# Shaping an antibody against a HigA antidote protein

The surface this antibody Fv covers is mostly helical, mixing acidic and hydrophobic side chains beside an N-terminal loop. It belongs to the target, a HigA-family addiction module antidote protein from Mycobacteriales.

Target sequence: MADFAPTHPGEILMTEFLEPMGITQYRIAKAIDVPARRINEIVHGKRAITADTALRLSRALGLTDMFFVNMQAHYDAEIAREKLATELGAIERIA

Starting binder: VH: QITLKESGPTLVKPTQTLTLTCTFSGFSLSTDEFGASWIRQPPGKALEWLASITYSDRKENNPSLKSRLTVTKDTSKNQVVLTMTNMDPVDTATYYCARPGFLPEDGKMRAVWGQGTLVTVSS VL: DIQMTQSPSSLSTSVGDRVTITCRASQGIDHLLAWYQQKPGKAPKLLIYAASFLASGVASRFSGSGSGTDFTFTISSLQPEDVATYFCQQRSSAARTFGQGTKLEIK

Computed backbone of the complex, before any changes:
């Protein structure tokens, strides 16, 4: 099992792309035509990266289109798995 | 151009506390928009991550060393500081600070590492 | 924590040969893997980030691929100056753990 909580996709956006590339939150927001507040909320973990925003970010950063889509989905699943551990353990396979 | 330099003692005795400082030049920590990591390398051995502090002041320590490590930022001095308690001869290593790169003219990512400082732990 | 297993631990080959080094993560890390080159007495140098992106100033003979848990680093045609130790590093979590390293030598 992981020793650390899963990292929010917004933190990955900030630490692995914006910060090392010197791209400001304002600059990326302008480049992908979204409100700067949306980027700020994402990097601070207050907002999920929707498919719309994920596609825009991936294109602007030169990544495959599904990069942030998949990252957000994985993050959501890990959070849900931790929250639902008891319920999931009680489910019996029927197929 | 951003550079990082590690400073602190090069010789410590067993049980003492090591304090290392990473000083940034050409860039200011006052913006809170970046973080740093501490890594060590025993002579002839692999790199070992120690601790990190993020742009949002989120901190993580290597779980095998967790209680021994503290990482902090001092933005007024452009510094990130590592404290490691209860030093032992097995902790003898070169200690590096590092961060992800900065925006160069070509826009590609580049890691920035300090030159490293050898810390020897012996009586 | 996320363990990174590199193979081989050492490799000896000839100038002009293709070099392949692999890295396996103990759990999925998406594409968040970096490759570093380290020469004796020097700090590591970033070569590849996000599994496949070439870092600034790095020769095109270096490349990386993979996602999830299995990653590959390739030198298409080994040059004398590529003698070094190579490390992978996961960057999916704050832990930033490294592989054990691969020492590359020329026959």
């Amino acid at each position: 099992m992981a020793d650390f909580a899963p990292t929010h996709p917004g933190e990955i956006l900030m630490t692995e792309f914006l910060e090392p590339m010197g791209i400001t939150q304002y600059r990326i927001a302008k480049a992908i035509d979204v409100p700067a507040r949306r980027i700020n909320e994402i990097v601070h973990g207050k907002r999920a990266i929707t498919a719309d925003t994920a596609l825009r970010l991936s294109r602007a950063l030169g990544l495959t289109d599904m990069f942030f889509v998949n990252m957000q989905a994985h993050y959501d699943a890990e959070i849900a798995r931790e929250k639902l551990a008891t319920e999931l353990g009680a489910i019996e396979r029927i197929a | 151009q951003i550079t990082l330099k590690e400073s602190g003692p090069t010789l410590v005795k067993p049980t003492q506390t090591l304090t290392l400082t990473c000083t940034f030049s050409g860039f200011s920590l006052s913006t809170d928009e970046f973080g740093a990591s501490w890594i060590r390398q025993p002579p002839g051995k692999a790199l070992e991550w120690l601790a990190s502090i993020t742009y949002s002041d989120r901190k993580e320590n290597n779980p095998s060393l967790k209680s021994r490590l503290t990482v902090t930022k001092d933005t007024s001095k452009n510094q990130v500081v590592l404290t490691m308690t209860n030093m032992d001869p097995v902790d003898t290593a070169t200690y590096y600070c590092a961060r992800p790169g900065f925006l160069p003219e070509d826009g590609k990512m580049r890691a920035v590492w300090g030159q490293g400082t050898l810390v020897t732990v012996s009586s | 924590d996320i363990q990174m297993t590199q193979s081989p631990s050492s490799l000896s080959t000839s100038v002009g040969d293709r070099v392949t080094i692999t890295c396996r993560a103990s759990q999925g890390i998406d594409h968040l893997l970096a490759w570093y080159q380290q020469k004796p007495g020097k700090a590591p140098k970033l070569l590849i980030y996000a599994a496949s992106f070439l870092a600034s100033g790095v020769a095109s003979r270096f490349s990386g691929s993979g996602s999830g848990t299995d990653f590959t680093f390739t030198i298409s045609s080994l040059q004398p100056e590529d003698v070094a130790t190579y490390f992978c590093q996961q960057r999916s979590s704050a832990a930033r753990t490294f592989g054990q390293g691969t020492k590359l030598e020329i026959k």

All structures and outcomes here are computed predictions, untested by experiment. Numbering runs sequentially along each chain, without an antibody scheme. Each replacement is made in, and judged against, the working design: the best so far, initially the starting binder.

## 1. Heavy-chain E33R

Q: True or false: heavy-chain E33R strengthens predicted binding.

A: False; predicted binding weakens. In CDR-H1, Glu33 only grazes target Glu19. Arginine might seem a natural partner for that acid, but the variant cannot be placed reliably, leaving the loss unexplained.

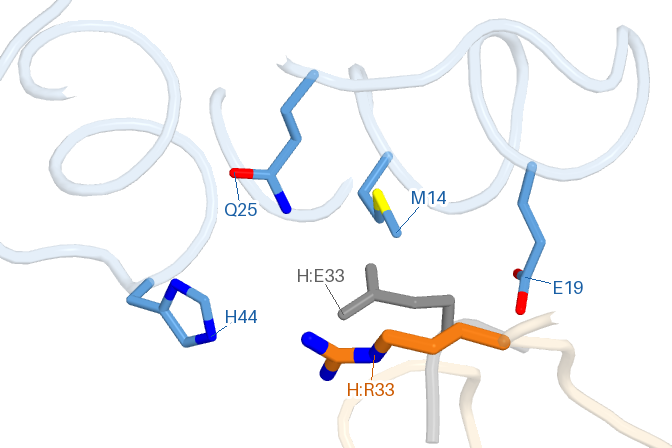
Heavy-chain E33R overlaid on the earlier pose, with the old side chain gray, the new one orange, and target Met14, Glu19, Gln25 and His44 blue. The close-ups each come from a single predicted structure, whose polar contacts are dashed; only those that persist from model to model count as bonds in the text.

## 2. Heavy-chain F34R

Q: Should we expect heavy-chain F34R to leave binding intact, or change it?

A: Expect a change, much for the worse. Phe34, also in CDR-H1, hardly reaches target Glu19, and the variant's pose is uncertain. The ring may matter more for supporting its own loop.

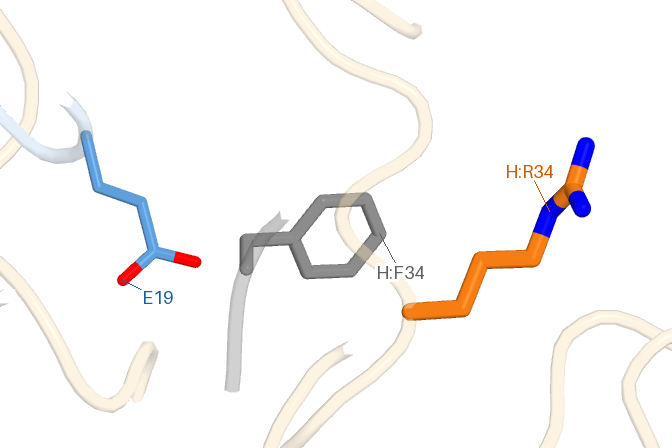
Heavy-chain F34R overlaid on the earlier pose, near target Glu19.

## 3. Light-chain R96H

Q: Does light-chain R96H improve complementarity at the interface?

A: No, predicted binding worsens sharply. Arg96 in CDR-L3 forms a salt bridge with target Glu16. The variant has no dependable pose, but histidine, shorter and mostly neutral, probably cannot maintain that pairing.

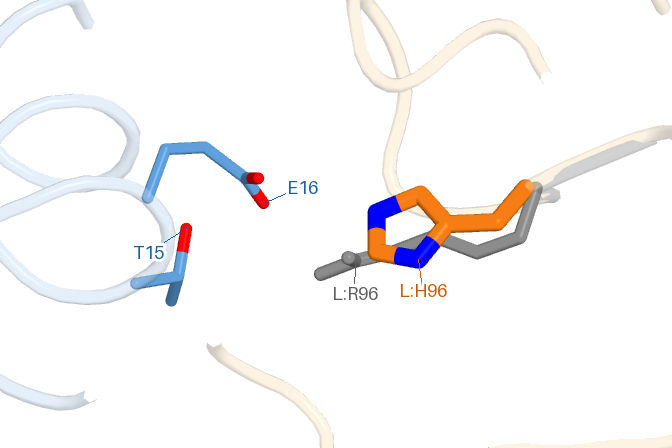
Light-chain R96H overlaid on the earlier pose, near target Thr15 and Glu16.

## 4. Light-chain R96T

Q: How does predicted affinity change with light-chain R96T?

A: It falls. Placement is again uncertain, and threonine has neither the reach nor the charge to bridge to target Glu16. Both replacements here suggest that the arginine's charge pairing matters.

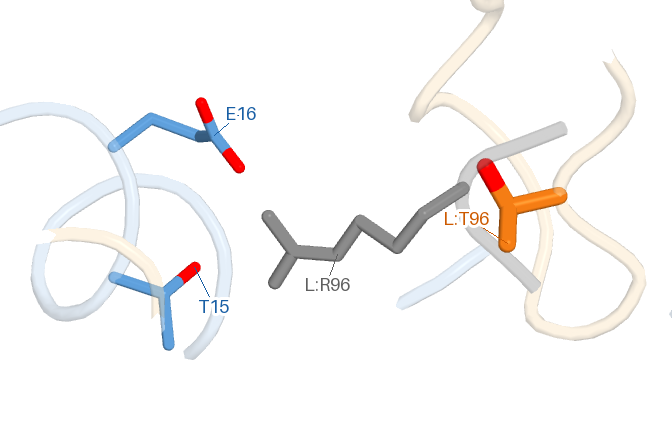
Light-chain R96T with target Thr15 and Glu16.

## 5. Light-chain R91F

Q: What is the impact of light-chain R91F on modelled binding strength?

A: It decreases greatly. Arg91, also in CDR-L3, lies against target Glu16 and forms its own salt bridge to it. No trustworthy pose emerges with phenylalanine, whose nonpolar ring is presumably a poor neighbor for a carboxylate.

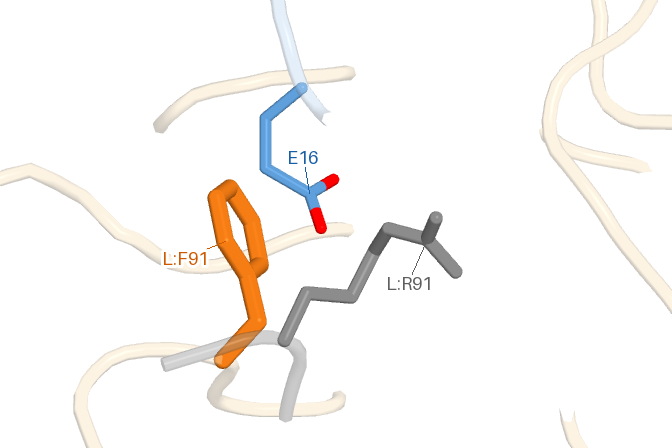
Light-chain R91F with target Glu16.

## 6. Heavy-chain N61Y

Q: True or false: heavy-chain N61Y tightens predicted binding.

A: False; predicted binding gets weaker. Asn61 in CDR-H2 just brushes target Phe4. Tyrosine offers more surface, but with the variant's placement unresolved, the contacts give no explanation.

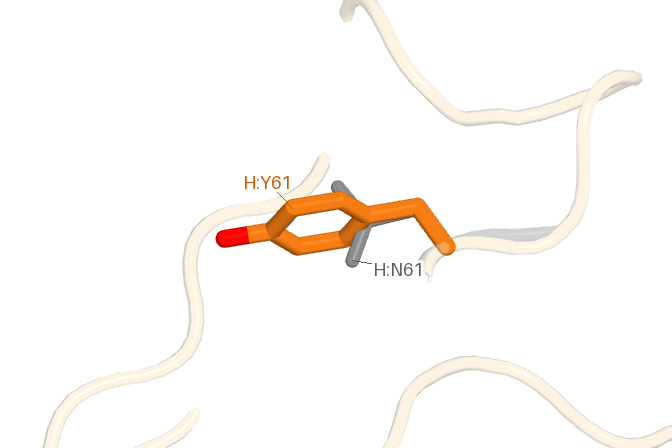
Heavy-chain N61Y overlaid on the earlier pose, with no target residue close enough to draw.

## 7. Light-chain Y49W

Q: Should we expect light-chain Y49W to preserve binding, or alter it?

A: Expect far weaker binding. Framework Tyr49 rests against target Met21. Tryptophan is also aromatic, but its double ring may be too bulky here, although there is no reliable pose to confirm this.

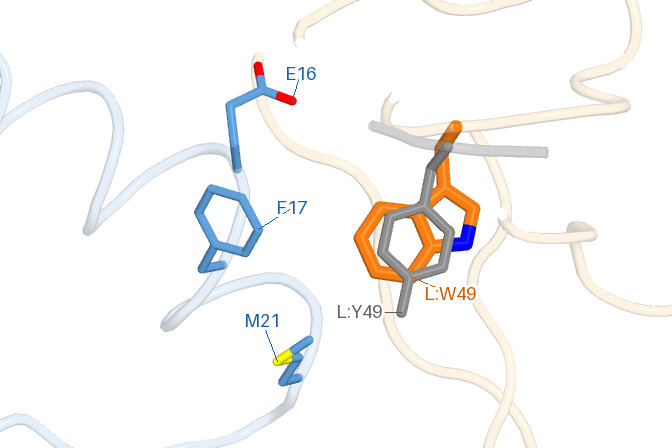
Light-chain Y49W with target Glu16, Phe17 and Met21.

## 8. Heavy-chain E60Y

Q: Does heavy-chain E60Y improve the fit to the target?

A: Yes, predicted binding improves, and this becomes the working design. Glu60 in CDR-H2 contacts target Phe4; tyrosine keeps that contact while also touching and hydrogen-bonding to target Glu11. A neutral hydrogen-bond donor plausibly suits this acidic neighborhood better than another acid.

The pose also shifts. Heavy-chain Glu33 gains a hydrogen bond to target His44, light-chain Leu32 meets target Phe17, and target Pro20 trades contact with heavy-chain Pro100 for light-chain Tyr49.

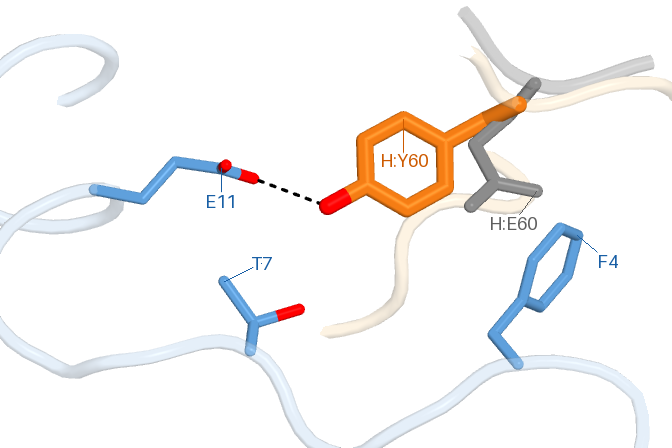
Heavy-chain E60Y with target Phe4, Thr7 and Glu11.

## 9. Light-chain F53P

Q: What happens to predicted affinity with light-chain F53P?

A: It falls. Phe53 in CDR-L2 covers target Met21 and Leu63, whereas proline makes no consistent contact. The binder shifts, separating light-chain Tyr49 from target Pro20 and light-chain Ala50 from target Phe17. Lost hydrophobic packing is the likely cost.

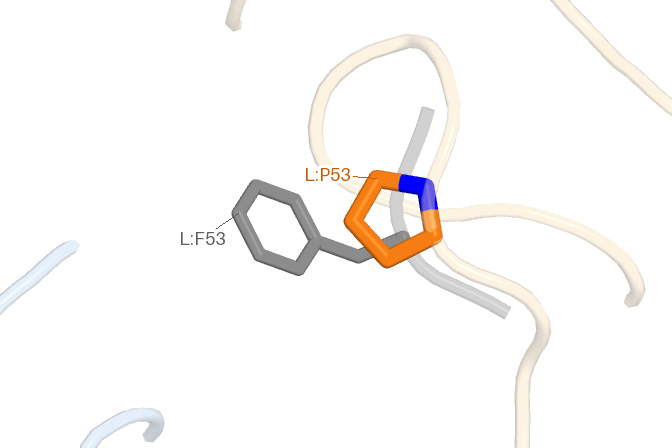
Light-chain F53P, with the old binder overlaid on the new pose and no target residue close enough to draw.

## 10. Light-chain Y49F

Q: How does light-chain Y49F affect computed binding strength?

A: It increases, and the replacement joins the working design. Phenylalanine sits against target Pro20 and Met21 just as tyrosine does, so contacts alone do not explain the gain. Perhaps this hydrophobic spot prefers a ring of the same size without a hydroxyl to desolvate.

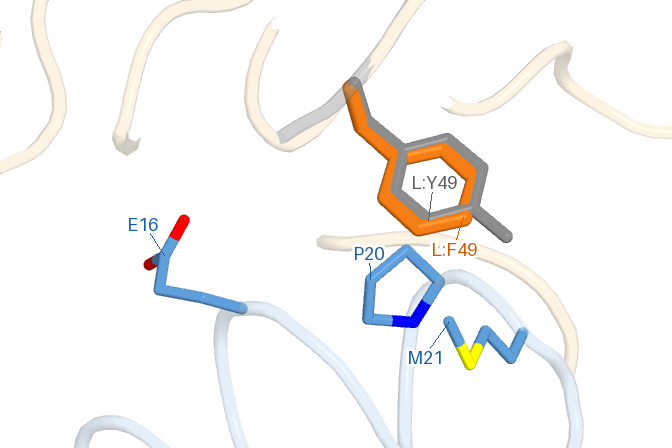
Light-chain Y49F with target Glu16, Pro20 and Met21.

## 11. Light-chain A94G

Q: True or false: light-chain A94G strengthens predicted binding.

A: True, predicted binding improves, and the glycine is carried forward. Ala94 in CDR-L3 leans on target Phe4, while glycine only skims target Phe4 and Thr7. Heavy-chain Arg58 exchanges its salt bridge with target Glu11 for a hydrogen bond to the backbone of target Ala5, and light-chain Leu32 leaves target Phe17. These trades show no obvious gain, though glycine's flexibility may let the loop settle more comfortably.

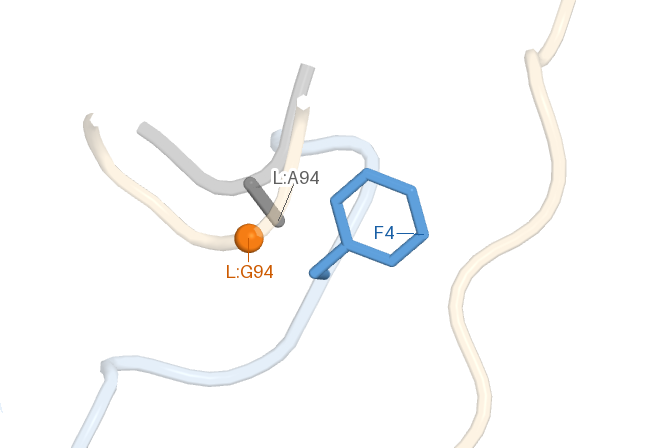
Light-chain A94G with target Phe4.

## 12. Light-chain R91N

Q: Should we expect binding to stay the same with light-chain R91N?

A: No, expect a large change for the worse. Asparagine still touches target Glu16, but a neutral hydrogen bond replaces the salt bridge. New contacts from heavy-chain Met109 to target Met21 and light-chain Leu32 to target Phe17 do not compensate. Together with R91F, this suggests that the position needs positive charge.

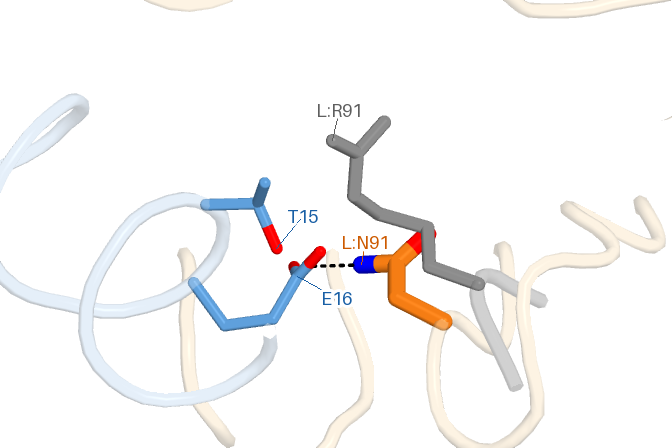
Light-chain R91N with target Thr15 and Glu16.

## 13. Heavy-chain P100A

Q: Does heavy-chain P100A make the interface more complementary?

A: No, predicted binding is essentially unchanged, so proline stays. Either side chain at this CDR-H3 position contacts target Glu19, suggesting that the ring is dispensable.

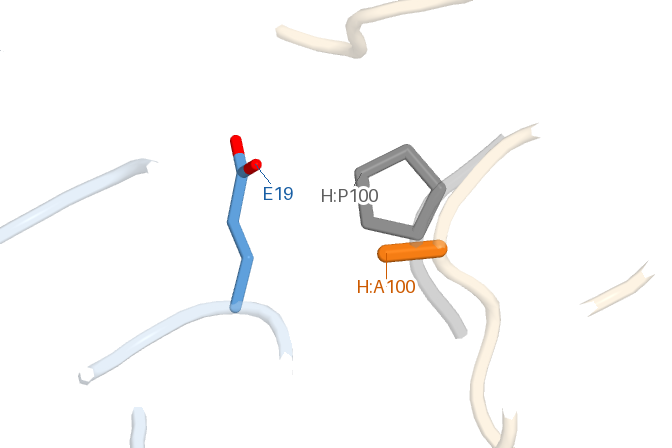
Heavy-chain P100A with target Glu19.

## 14. Light-chain F49R

Q: How does predicted affinity respond to light-chain F49R?

A: It falls steeply. Arginine retains the contact with target Met21 but loses target Pro20, and light-chain Phe53 parts from that methionine. A new backbone hydrogen bond from light-chain Asp1 to target Asp3 does not offset this. A charged, flexible side chain probably suits the hydrophobic patch poorly.

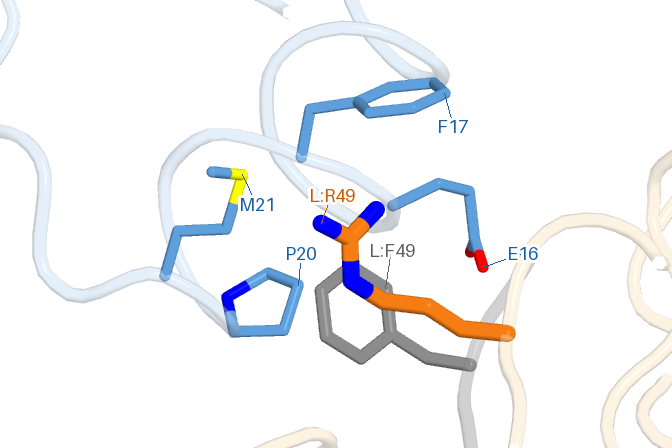
Light-chain F49R with target Glu16, Phe17, Pro20 and Met21.

## 15. Heavy-chain R110V

Q: What does heavy-chain R110V do to modelled binding strength?

A: It is about the same, and arginine stays. Arg110 in CDR-H3 lies against target Pro20 and hydrogen-bonds to its backbone, while valine keeps no lasting contact. A visible hydrogen bond may add little, since water can satisfy the same groups.

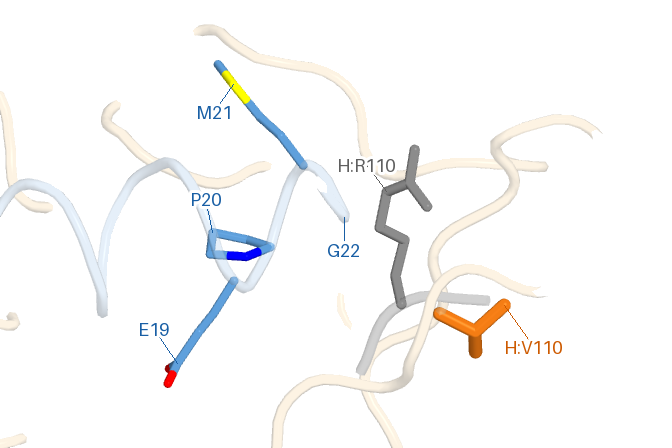
Heavy-chain R110V with target Glu19, Pro20, Met21 and Gly22.

## 16. Light-chain D30M

Q: True or false: light-chain D30M improves predicted binding.

A: False; predicted binding holds steady, and aspartate stays. Asp30 in CDR-L1 lightly touches target Phe67 and Met71. Methionine settles against the latter, but that contact apparently brings little net benefit.

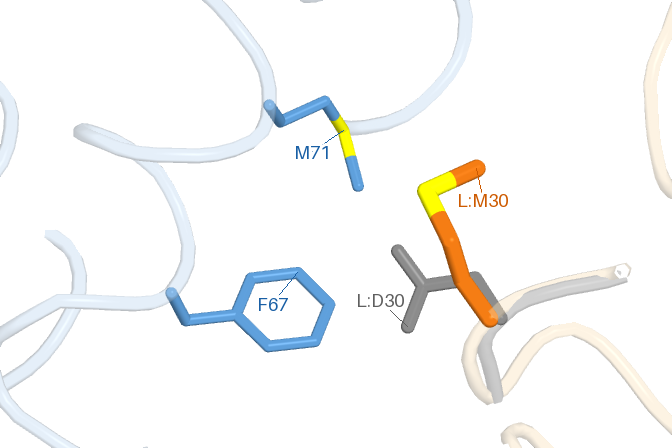
Light-chain D30M with target Phe67 and Met71.

## What the target asks of a binder

The best design is heavy-chain E60Y + light-chain Y49F + light-chain A94G, predicted to bind far better than the start.

Its sequence: VH: QITLKESGPTLVKPTQTLTLTCTFSGFSLSTDEFGASWIRQPPGKALEWLASITYSDRKYNNPSLKSRLTVTKDTSKNQVVLTMTNMDPVDTATYYCARPGFLPEDGKMRAVWGQGTLVTVSS VL: DIQMTQSPSSLSTSVGDRVTITCRASQGIDHLLAWYQQKPGKAPKLLIFAASFLASGVASRFSGSGSGTDFTFTISSLQPEDVATYFCQQRSSGARTFGQGTKLEIK

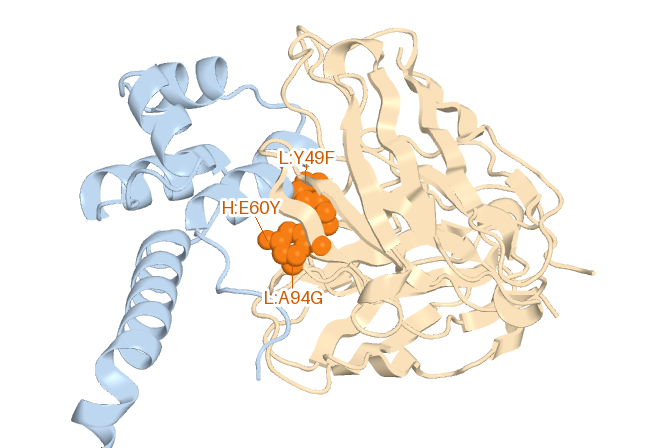
The whole final complex, with the target pale blue, the binder pale orange, and side chains that differ from the start as orange spheres.

The predictions favor arginines at light-chain 91 and 96, paired with target Glu16. They favor phenylalanines at light-chain 49 and 53 over the hydrophobic patch of target Pro20, Met21 and Leu63. Near target Phe4, they prefer glycine at light-chain 94 and tyrosine at heavy-chain 60, which also hydrogen-bonds to target Glu11. Heavy-chain Tyr55 lies across target Glu11, Met14, Thr15 and Val43, though no replacement tests its importance.

Heavy-chain 100 and 110 and light-chain 30 tolerate the replacements tried. The predictions disfavor arginine at heavy-chain 33 or 34, tyrosine at heavy-chain 61, proline at light-chain 53, extra bulk or positive charge at light-chain 49, and the loss of either arginine facing target Glu16.